# Redesigning a minibinder against a dinitrogenase cofactor biosynthesis domain

The target is a bacterial dinitrogenase iron-molybdenum cofactor biosynthesis domain-containing protein.

Target sequence: MEIVSGERGKEYLLAAFATDDGKNLADDHFGMAKYFYVYRFLEGREELVDKRKNARYAGDESMPHGDPKKARATASAIEGVDVIAARRFGPNIKRLENKFVCVVTRVSTIAEAVELIRNNIGKIKNIKSEGKGAKCLVLKPD

Starting binder sequence: GRVTVLDGDVAAAVERIIDEASREPEFKNLSAFLVTFRFDPDGDTVTITYTARPQLSPEEERRRAQ

In silico complex, binder last:
């Protein structure tokens, strides 16, 4: 881990957490969250590496919900992540699960959700390495 | 467990599965379980499968054994 070659730099996972306030997981569907906080998981460590605004709220917020342009804007805001995490997923789950590992958890805070993902990182890596099939992993505290 | 629902009902079905699993004897003590979707190419229905086994899938088990 001391010297990073291009090959070794791919052993991390990026996870986006849906939030409206930067501390709690959003109460609404993943796609309706105001922000996505991105954590990098590498060798048992986690680090907040990005705070992204949901692009669906760019410009005029009066635009209709469910608009395909809004769904594409949400997807662009989380481009490049491996995992998306939320308390629930809405009707767009069909478009999301073929690109991302989807994690559902009912814990209240991002900190709790981060811990759950860290403790289950092996399962998440296995789901990602399969690369096929629409899947959602449900996590909860022991 | 296994359910088939209309495409528009998938999100609601997942919510029900999580709530029911929290009370089912085989699931309530699990810290992790997998929900798998099979979307009908024609878009009418989705079959949702969820299992109580903590290991993810036989395919993943087989891959790790290699």
């Amino acid at each position: 881990m001391e010297i990073v070659s291009g090959e070794r730099g791919k052993e991390y996972l990026l996870a986006a957490f849906a939030t409206d306030d930067g501390k709690n997981l959003a109460d609404d569907h993943f796609g309706m969250a105001k922000y996505f906080y991105v954590y990098r998981f590498l060798e048992g460590r986690e680090e907040l590496v990005d705070k992204r605004k949901n692009a669906r709220y760019a410009g005029d917020e009066s635009m209709p919900h469910g608009d395909p342009k809004k769904a594409r804007a949400t997807a662009s805001a989380i481009e490049g992540v491996d995992v998306i995490a939320a308390r629930r997923f809405g009707p767009n789950i069909k478009r999301l699960e073929n690109k991302f590992v989807c994690v559902v958890t009912r814990v209240s805070t991002i900190a709790e959700a981060v811990e759950l993902i860290r403790n289950n990182i092996g399962k998440i890596k296995n789901i990602k390495s399969e690369g096929k099939g629409a899947k959602c992993l449900v996590l909860k505290p022991d | 467990g296994r359910v088939t629902v209309l495409d528009g009902d998938v999100a609601a079905a997942v919510e029900r599965i999580i709530d029911e699993a929290s009370r089912e004897p085989e699931f309530k003590n699990l810290s992790a379980f997998l929900v798998t979707f099979r979307f009908d190419p024609d878009g009418d229905t989705v079959t949702i499968t969820y299992t109580a086994r903590p290991q993810l899938s036989p395919e993943e088990e087989r891959r790790r054994a290699q």

Every structure here is predicted, and every verdict on binding is computed from those structures rather than measured.

## E60Q/R63E

Up, down or flat: where does predicted binding go after E60Q/R63E? Flat. Both positions lie in the binder's second helix and make no lasting contact with the target before or after, so their charges probably matter little. The starting binder remains the reference, the best design so far.

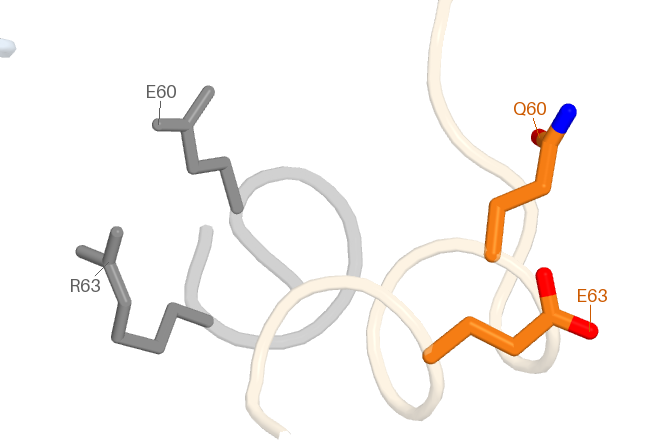
E60Q/R63E, with the old binder laid onto the new pose, old side chains gray and new ones orange; target residues, blue in close-ups, are too distant to appear. Dashes in these pictures mark polar contacts in a single prediction; the text follows the consensus of the predictions, so the two can differ.

## E15Q

Could you tell whether E15Q improves predicted affinity? No, it drops. Glu15, in the binder's first helix, forms salt bridges with the target's Arg88 and Arg106. Glutamine is similar in size but neutral, and only grazes that area. This basic patch appears to want a negative charge, and Glu15 stays.

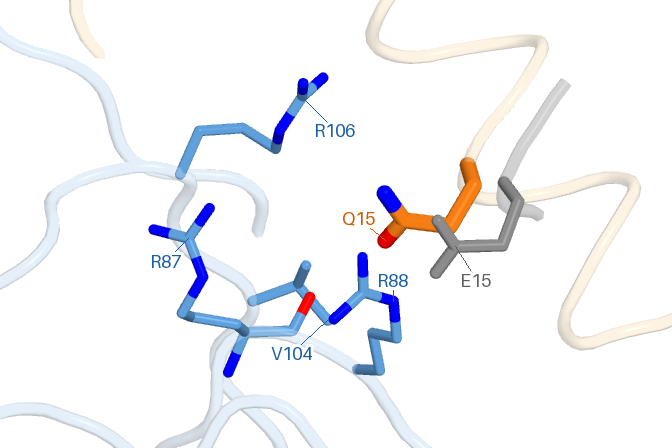
E15Q beside the target's Arg87, Arg88, Val104 and Arg106.

## F37L

Does the F37L variant retain less predicted affinity than the reference? No, about the same. Phe37, on the binder's second strand, lies against the target's Ile93, Glu97 and Ala134 through Cys136. Leucine touches only Ile93 and Ala134 but preserves the backbone hydrogen bond to Ala134. A smaller hydrophobic side chain seems sufficient, though the change is not adopted.

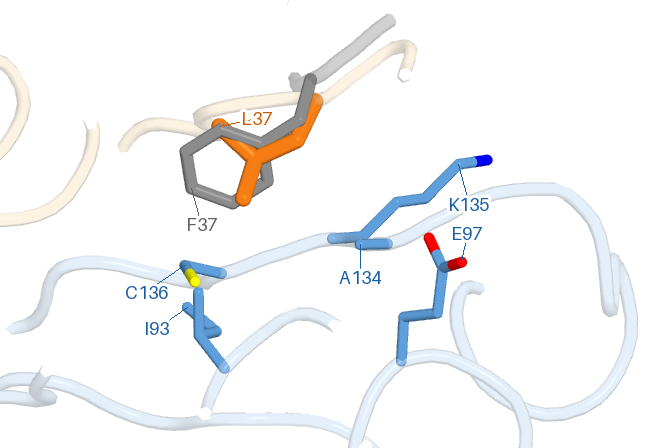
F37L with the target's Ile93, Glu97, Ala134, Lys135 and Cys136.

## A11L

Does A11L send predicted binding up, down or nowhere? Down. Ala11, in the binder's first helix, sits against the target's Gly90, whereas leucine merely brushes Phe89 and Gly90. A glycine lets a helix approach closely, and a long side chain probably spoils that fit. Alanine is kept.

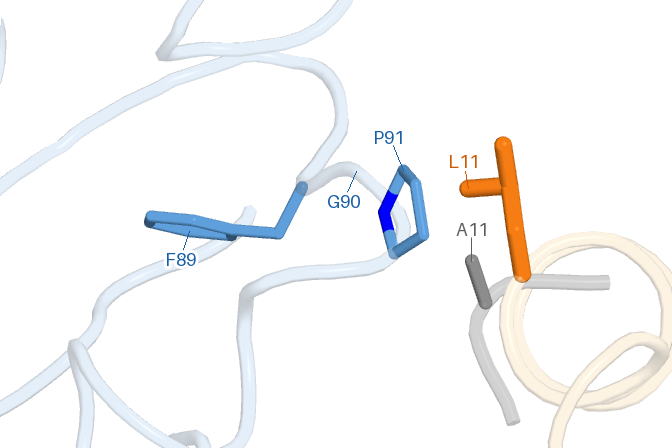
A11L near the target's Phe89, Gly90 and Pro91.

## V35S/G43N

Would you expect V35S/G43N to improve affinity? No, predicted affinity falls sharply, and the complex can no longer be modelled with confidence. In the reference, the binder's Val35 pairs its backbone with the target's Cys136, while Gly43 lies in a binder loop without target contacts.

Serine favors a strand less than valine does, and replacing glycine can strain a turn. Either could be responsible, and both changes are discarded.

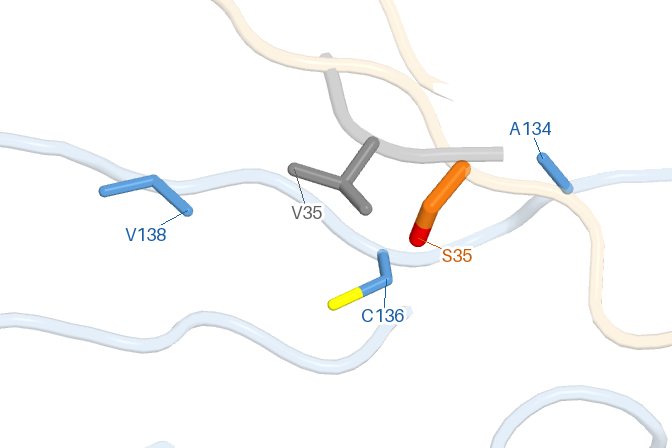
V35S with the target's Ala134, Cys136 and Val138.

## Q55L

Is the Q55L variant predicted to hold less affinity than the reference? No, it holds far more. Gln55, in a binder loop, has no settled partner, but leucine rests against the target's Lys123, Ile127 and Leu137. Covering this largely hydrophobic surface, which can include the carbon stem of lysine, probably explains the gain.

A salt bridge also appears between the binder's Arg53 and the target's Glu130. This design becomes the reference.

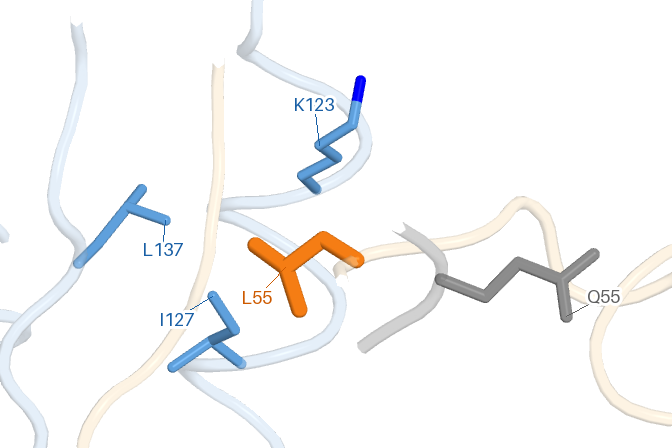
Q55L with the target's Lys123, Ile127 and Leu137.

## I18F/F33V

Up, down or flat for predicted binding with I18F/F33V? Down. In the binder's first helix, Phe18 extends the old contact with the target's Val104 to Cys136 and Val138. On the binder's second strand, Val33 keeps the backbone bond to Val138 but gives up the packing that Phe33 supplied, and neighboring Leu34 loses touch with the target's Cys136 and Leu137.

Moving the aromatic ring from strand to helix may loosen the strand's fit, although the two effects cannot be separated. Neither change is kept.

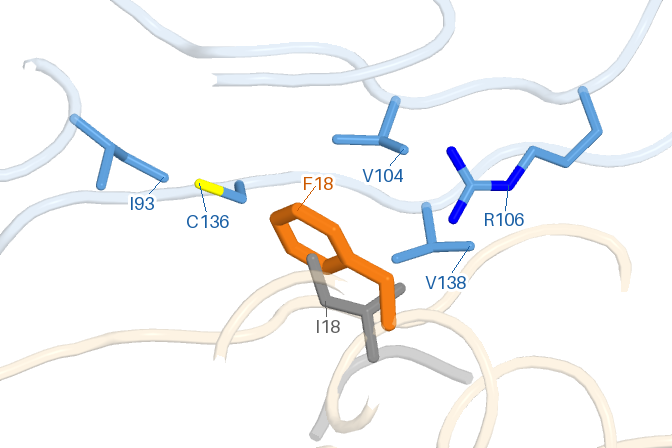
I18F with the target's Ile93, Val104, Arg106, Cys136 and Val138.

## L34Y/R53L

Can you say whether L34Y/R53L raises predicted affinity? No, it lowers it. The binder's Leu34 nestles against the target's Ile127 and Lys135 through Leu137. Tyrosine trades Lys135 and Cys136 for Lys123, which the binder's Leu55 stops touching. On the binder's third strand, Leu53 cannot replace arginine's salt bridge to the target's Glu130.

Crowding, the lost charge or both could explain the decline. The reference stands.

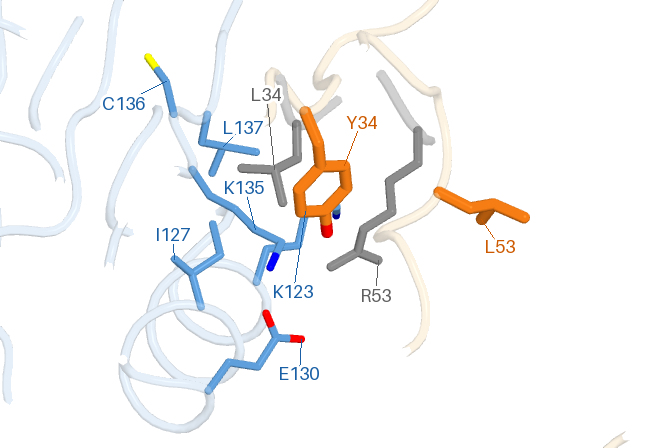
L34Y/R53L with the target's Lys123, Ile127, Glu130, Lys135, Cys136 and Leu137.

## P58L

Does P58L leave less predicted affinity than the reference has? No, roughly as much. Neither proline nor leucine at this position in the binder's second helix engages the target. Extra hydrophobic surface presumably gains nothing without a partner, and the change is left behind.

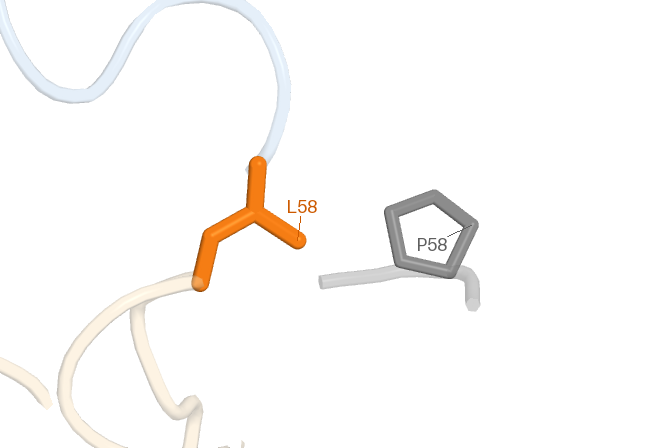
P58L, with the old binder laid onto the new pose and no target residue near enough to draw.

## E15D/L34Y

Which way does predicted binding move after E15D/L34Y? Far down. The binder's Asp15, although shorter than glutamate, forms salt bridges with the target's Arg88 and Arg106. Tyr34 touches the target's Lys135 and Leu137 but not Ile127 or Cys136, and the bridge from the binder's Arg53 to Glu130 disappears.

Tyrosine at 34 has now featured in two setbacks, which makes it suspect, but it is not tested alone and aspartate may contribute. Both changes are rejected.

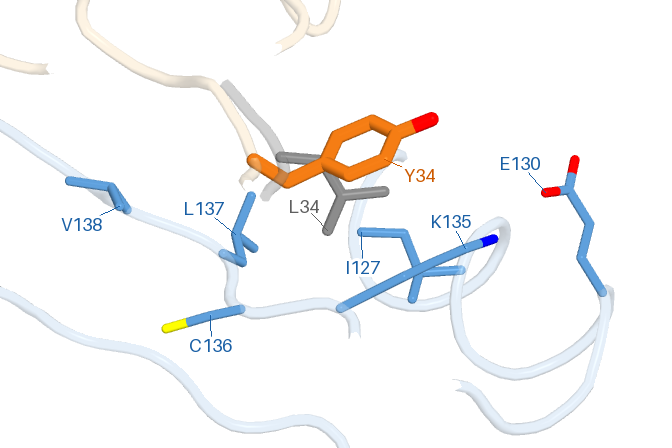
L34Y with the target's Ile127, Glu130 and Lys135 through Val138.

## D7A

Might D7A improve predicted affinity? No, it drops steeply. Asp7, in the binder's first helix, forms a salt bridge with the target's Lys94, while alanine reaches nothing. Contacts also shift farther away, including the loss of the bridge from the binder's Asp19 to the target's Arg106. Asp7 may therefore help position the whole helix, and it stays.

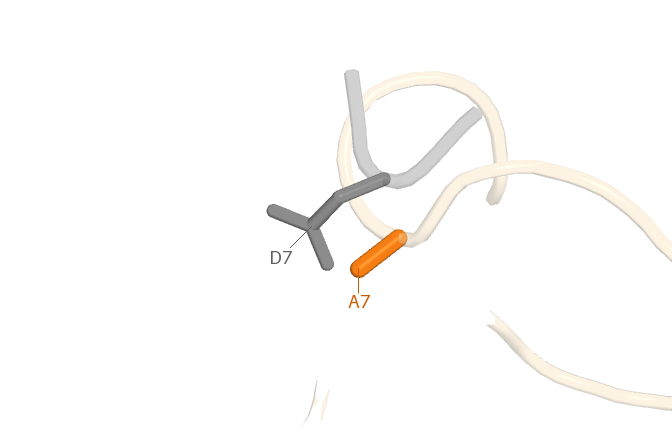
D7A, with the old binder laid onto the new pose and no target residue within drawing range.

## L30Y/F37S

Does the L30Y/F37S variant retain less predicted affinity than the reference? Yes, much less. In a binder loop, Leu30 makes a backbone hydrogen bond to the target's Lys140; Tyr30 only skims that residue, and the binder's Lys28 loses its bond there too. Ser37 gives up phenylalanine's packing against the target's Cys136 and the backbone bond to Ala134.

Since leucine was tolerated at 37, serine may be too small and polar, but the loop change could matter as much. Neither is carried forward.

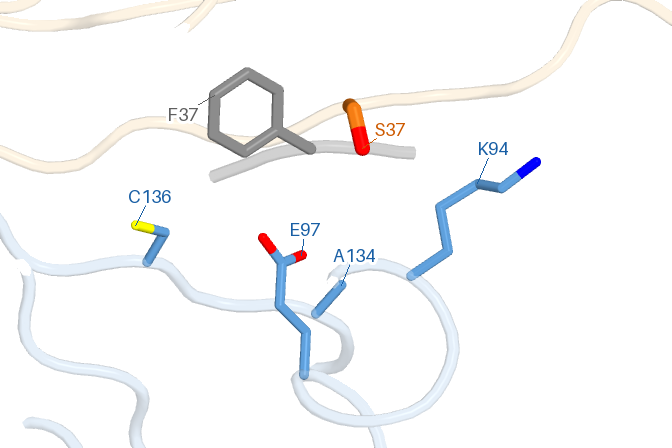
F37S with the target's Lys94, Glu97, Ala134 and Cys136.

## P58K

Up, down or flat: how does predicted binding respond to P58K? Flat. Lysine finds no target partner from the binder's second helix, just as proline and leucine found none. The position seems indifferent to side-chain chemistry, and the reference is unchanged.

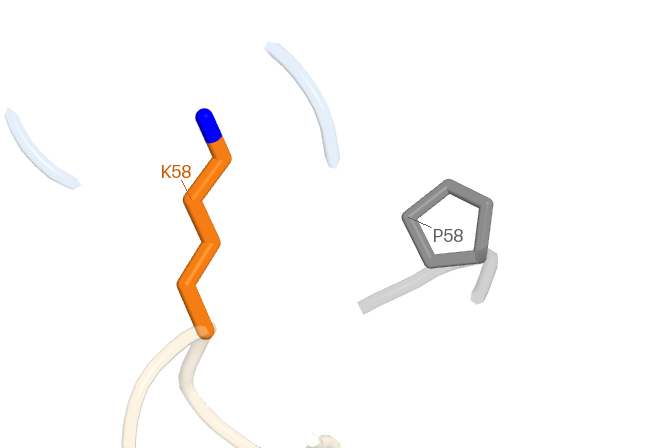
P58K, with the old binder laid onto the new pose and no target residue close enough to show.

## D19M/L55R

Would you say D19M/L55R improves predicted affinity? No, it falls a long way. In the binder's first helix, Met19 loses aspartate's salt bridge to the target's Arg106. Arg55 abandons the target's Lys123, Ile127 and Leu137, and the bridge from the binder's Arg53 to Glu130 goes too.

A positive charge is probably a poor match for a hydrophobic patch bordered by lysine, though the lost acid may share the blame. Both changes are dropped.

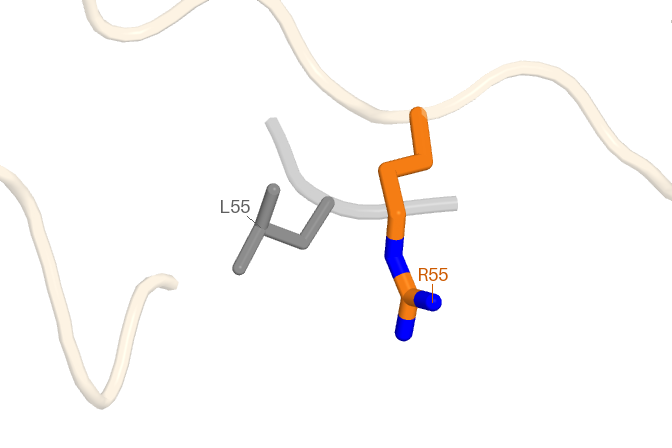
L55R, with the old binder laid onto the new pose and no target residue near enough to appear.

## F39M/R53E

Is F39M/R53E expected to keep less affinity than the reference? Yes, less. On the binder's second strand, Met39 touches the target's Ile93 and Lys94 just as phenylalanine does. Glu53, however, loses arginine's salt bridge to the target's Glu130, and the binder's Glu60 ends up near the like-charged target residue Asp142.

The charge reversal is the likelier cause, although neither change is isolated. The reference holds.

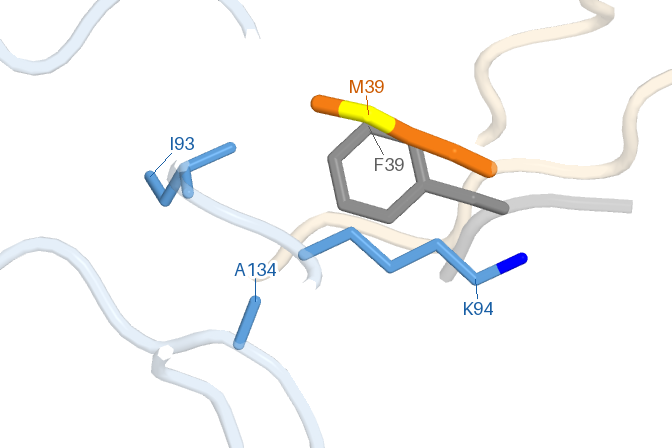
F39M with the target's Ile93, Lys94 and Ala134.

## F39W

Does predicted binding rise, fall or stay flat with F39W? It stays flat. The binder's Trp39 keeps the contacts with the target's Ile93 and Lys94, reaches Ala134 and hydrogen-bonds to Glu97. There seems to be room for a larger ring, but the contacts do not explain why it brings no gain. Phenylalanine remains.

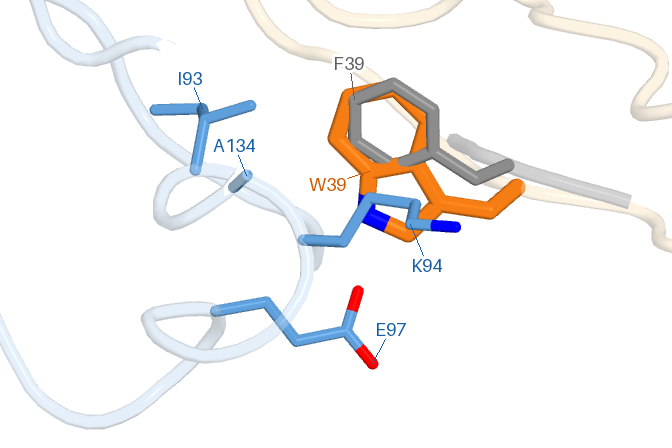
F39W with the target's Ile93, Lys94, Glu97 and Ala134.

## A11P/L55M

Can you judge whether A11P/L55M improves predicted affinity? No, it is steady. The binder's Pro11 meets the target's Gly90 and Pro91 as alanine does, and Met55 covers Lys123, Ile127 and Leu137 as leucine does. Keeping 11 compact and 55 hydrophobic appears to preserve the fit. The pair is not adopted.

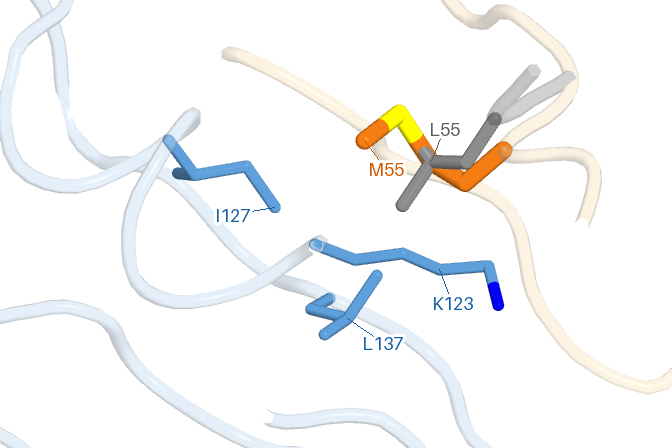
L55M with the target's Lys123, Ile127 and Leu137.

## D19E/F27I

Does the D19E/F27I variant retain less predicted affinity than the reference? No, it holds more. The binder's Glu19 keeps the salt bridge to the target's Arg106 with a longer side chain. In a binder loop, Ile27 gives up phenylalanine's faint contact with the target's Lys140. Meanwhile the binder's Val14 gains contact with the target's Ile93, and its Ile18 leaves Val104.

The first helix may settle more comfortably, but the contacts do not clearly explain the gain or assign it to either change. This design becomes the reference.

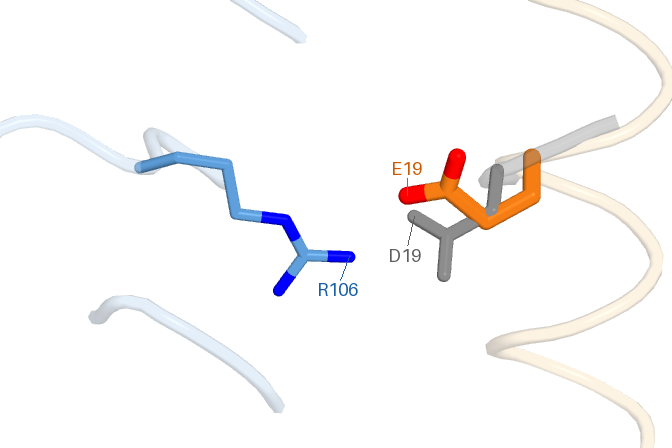
D19E with the target's Arg106.

## What this target wants from a binder

The best design overall is Q55L/D19E/F27I. Its interface is modelled with confidence, and it is predicted to bind far better than the starting binder.

Final binder sequence: GRVTVLDGDVAAAVERIIEEASREPEIKNLSAFLVTFRFDPDGDTVTITYTARPLLSPEEERRRAQ

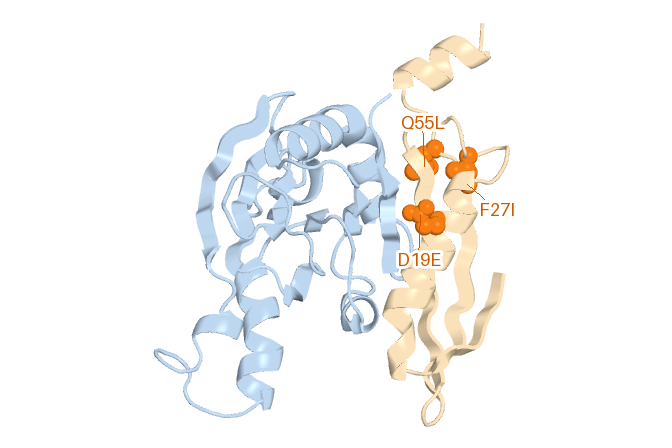
The final complex, with the target pale blue, the binder pale orange and the side chains that differ from the start as orange spheres.

The predictions favor a binder whose residues 31, 33, 35 and 37 pair their backbones with the target's Lys140, Val138, Cys136 and Ala134. Hydrophobic side chains support this pairing: Phe33, Leu34, Val35, phenylalanine or leucine at 37, and phenylalanine or tryptophan at 39. Leucine or methionine at binder position 55 suits the target's Lys123, Ile127 and Leu137 patch, and leucine there gives the clearest predicted gain.

They also favor complementary charges. Acids at binder positions 7, 15 and 19 face the target's Lys94, Arg88 and Arg106, while the binder's Arg53 faces Glu130. Binder position 11 does best with a compact residue against the target's Gly90 and Pro91.

The predictions argue against neutralizing binder positions 7 or 15, adding bulk at 11 and leaving 55 polar. Evidence from paired changes also cautions against tyrosine at 34, small replacements at 33, 35 or 37, and losing the charge at 19 or 53. The changes tried at 58, 60 and 63, away from the target, make little predicted difference.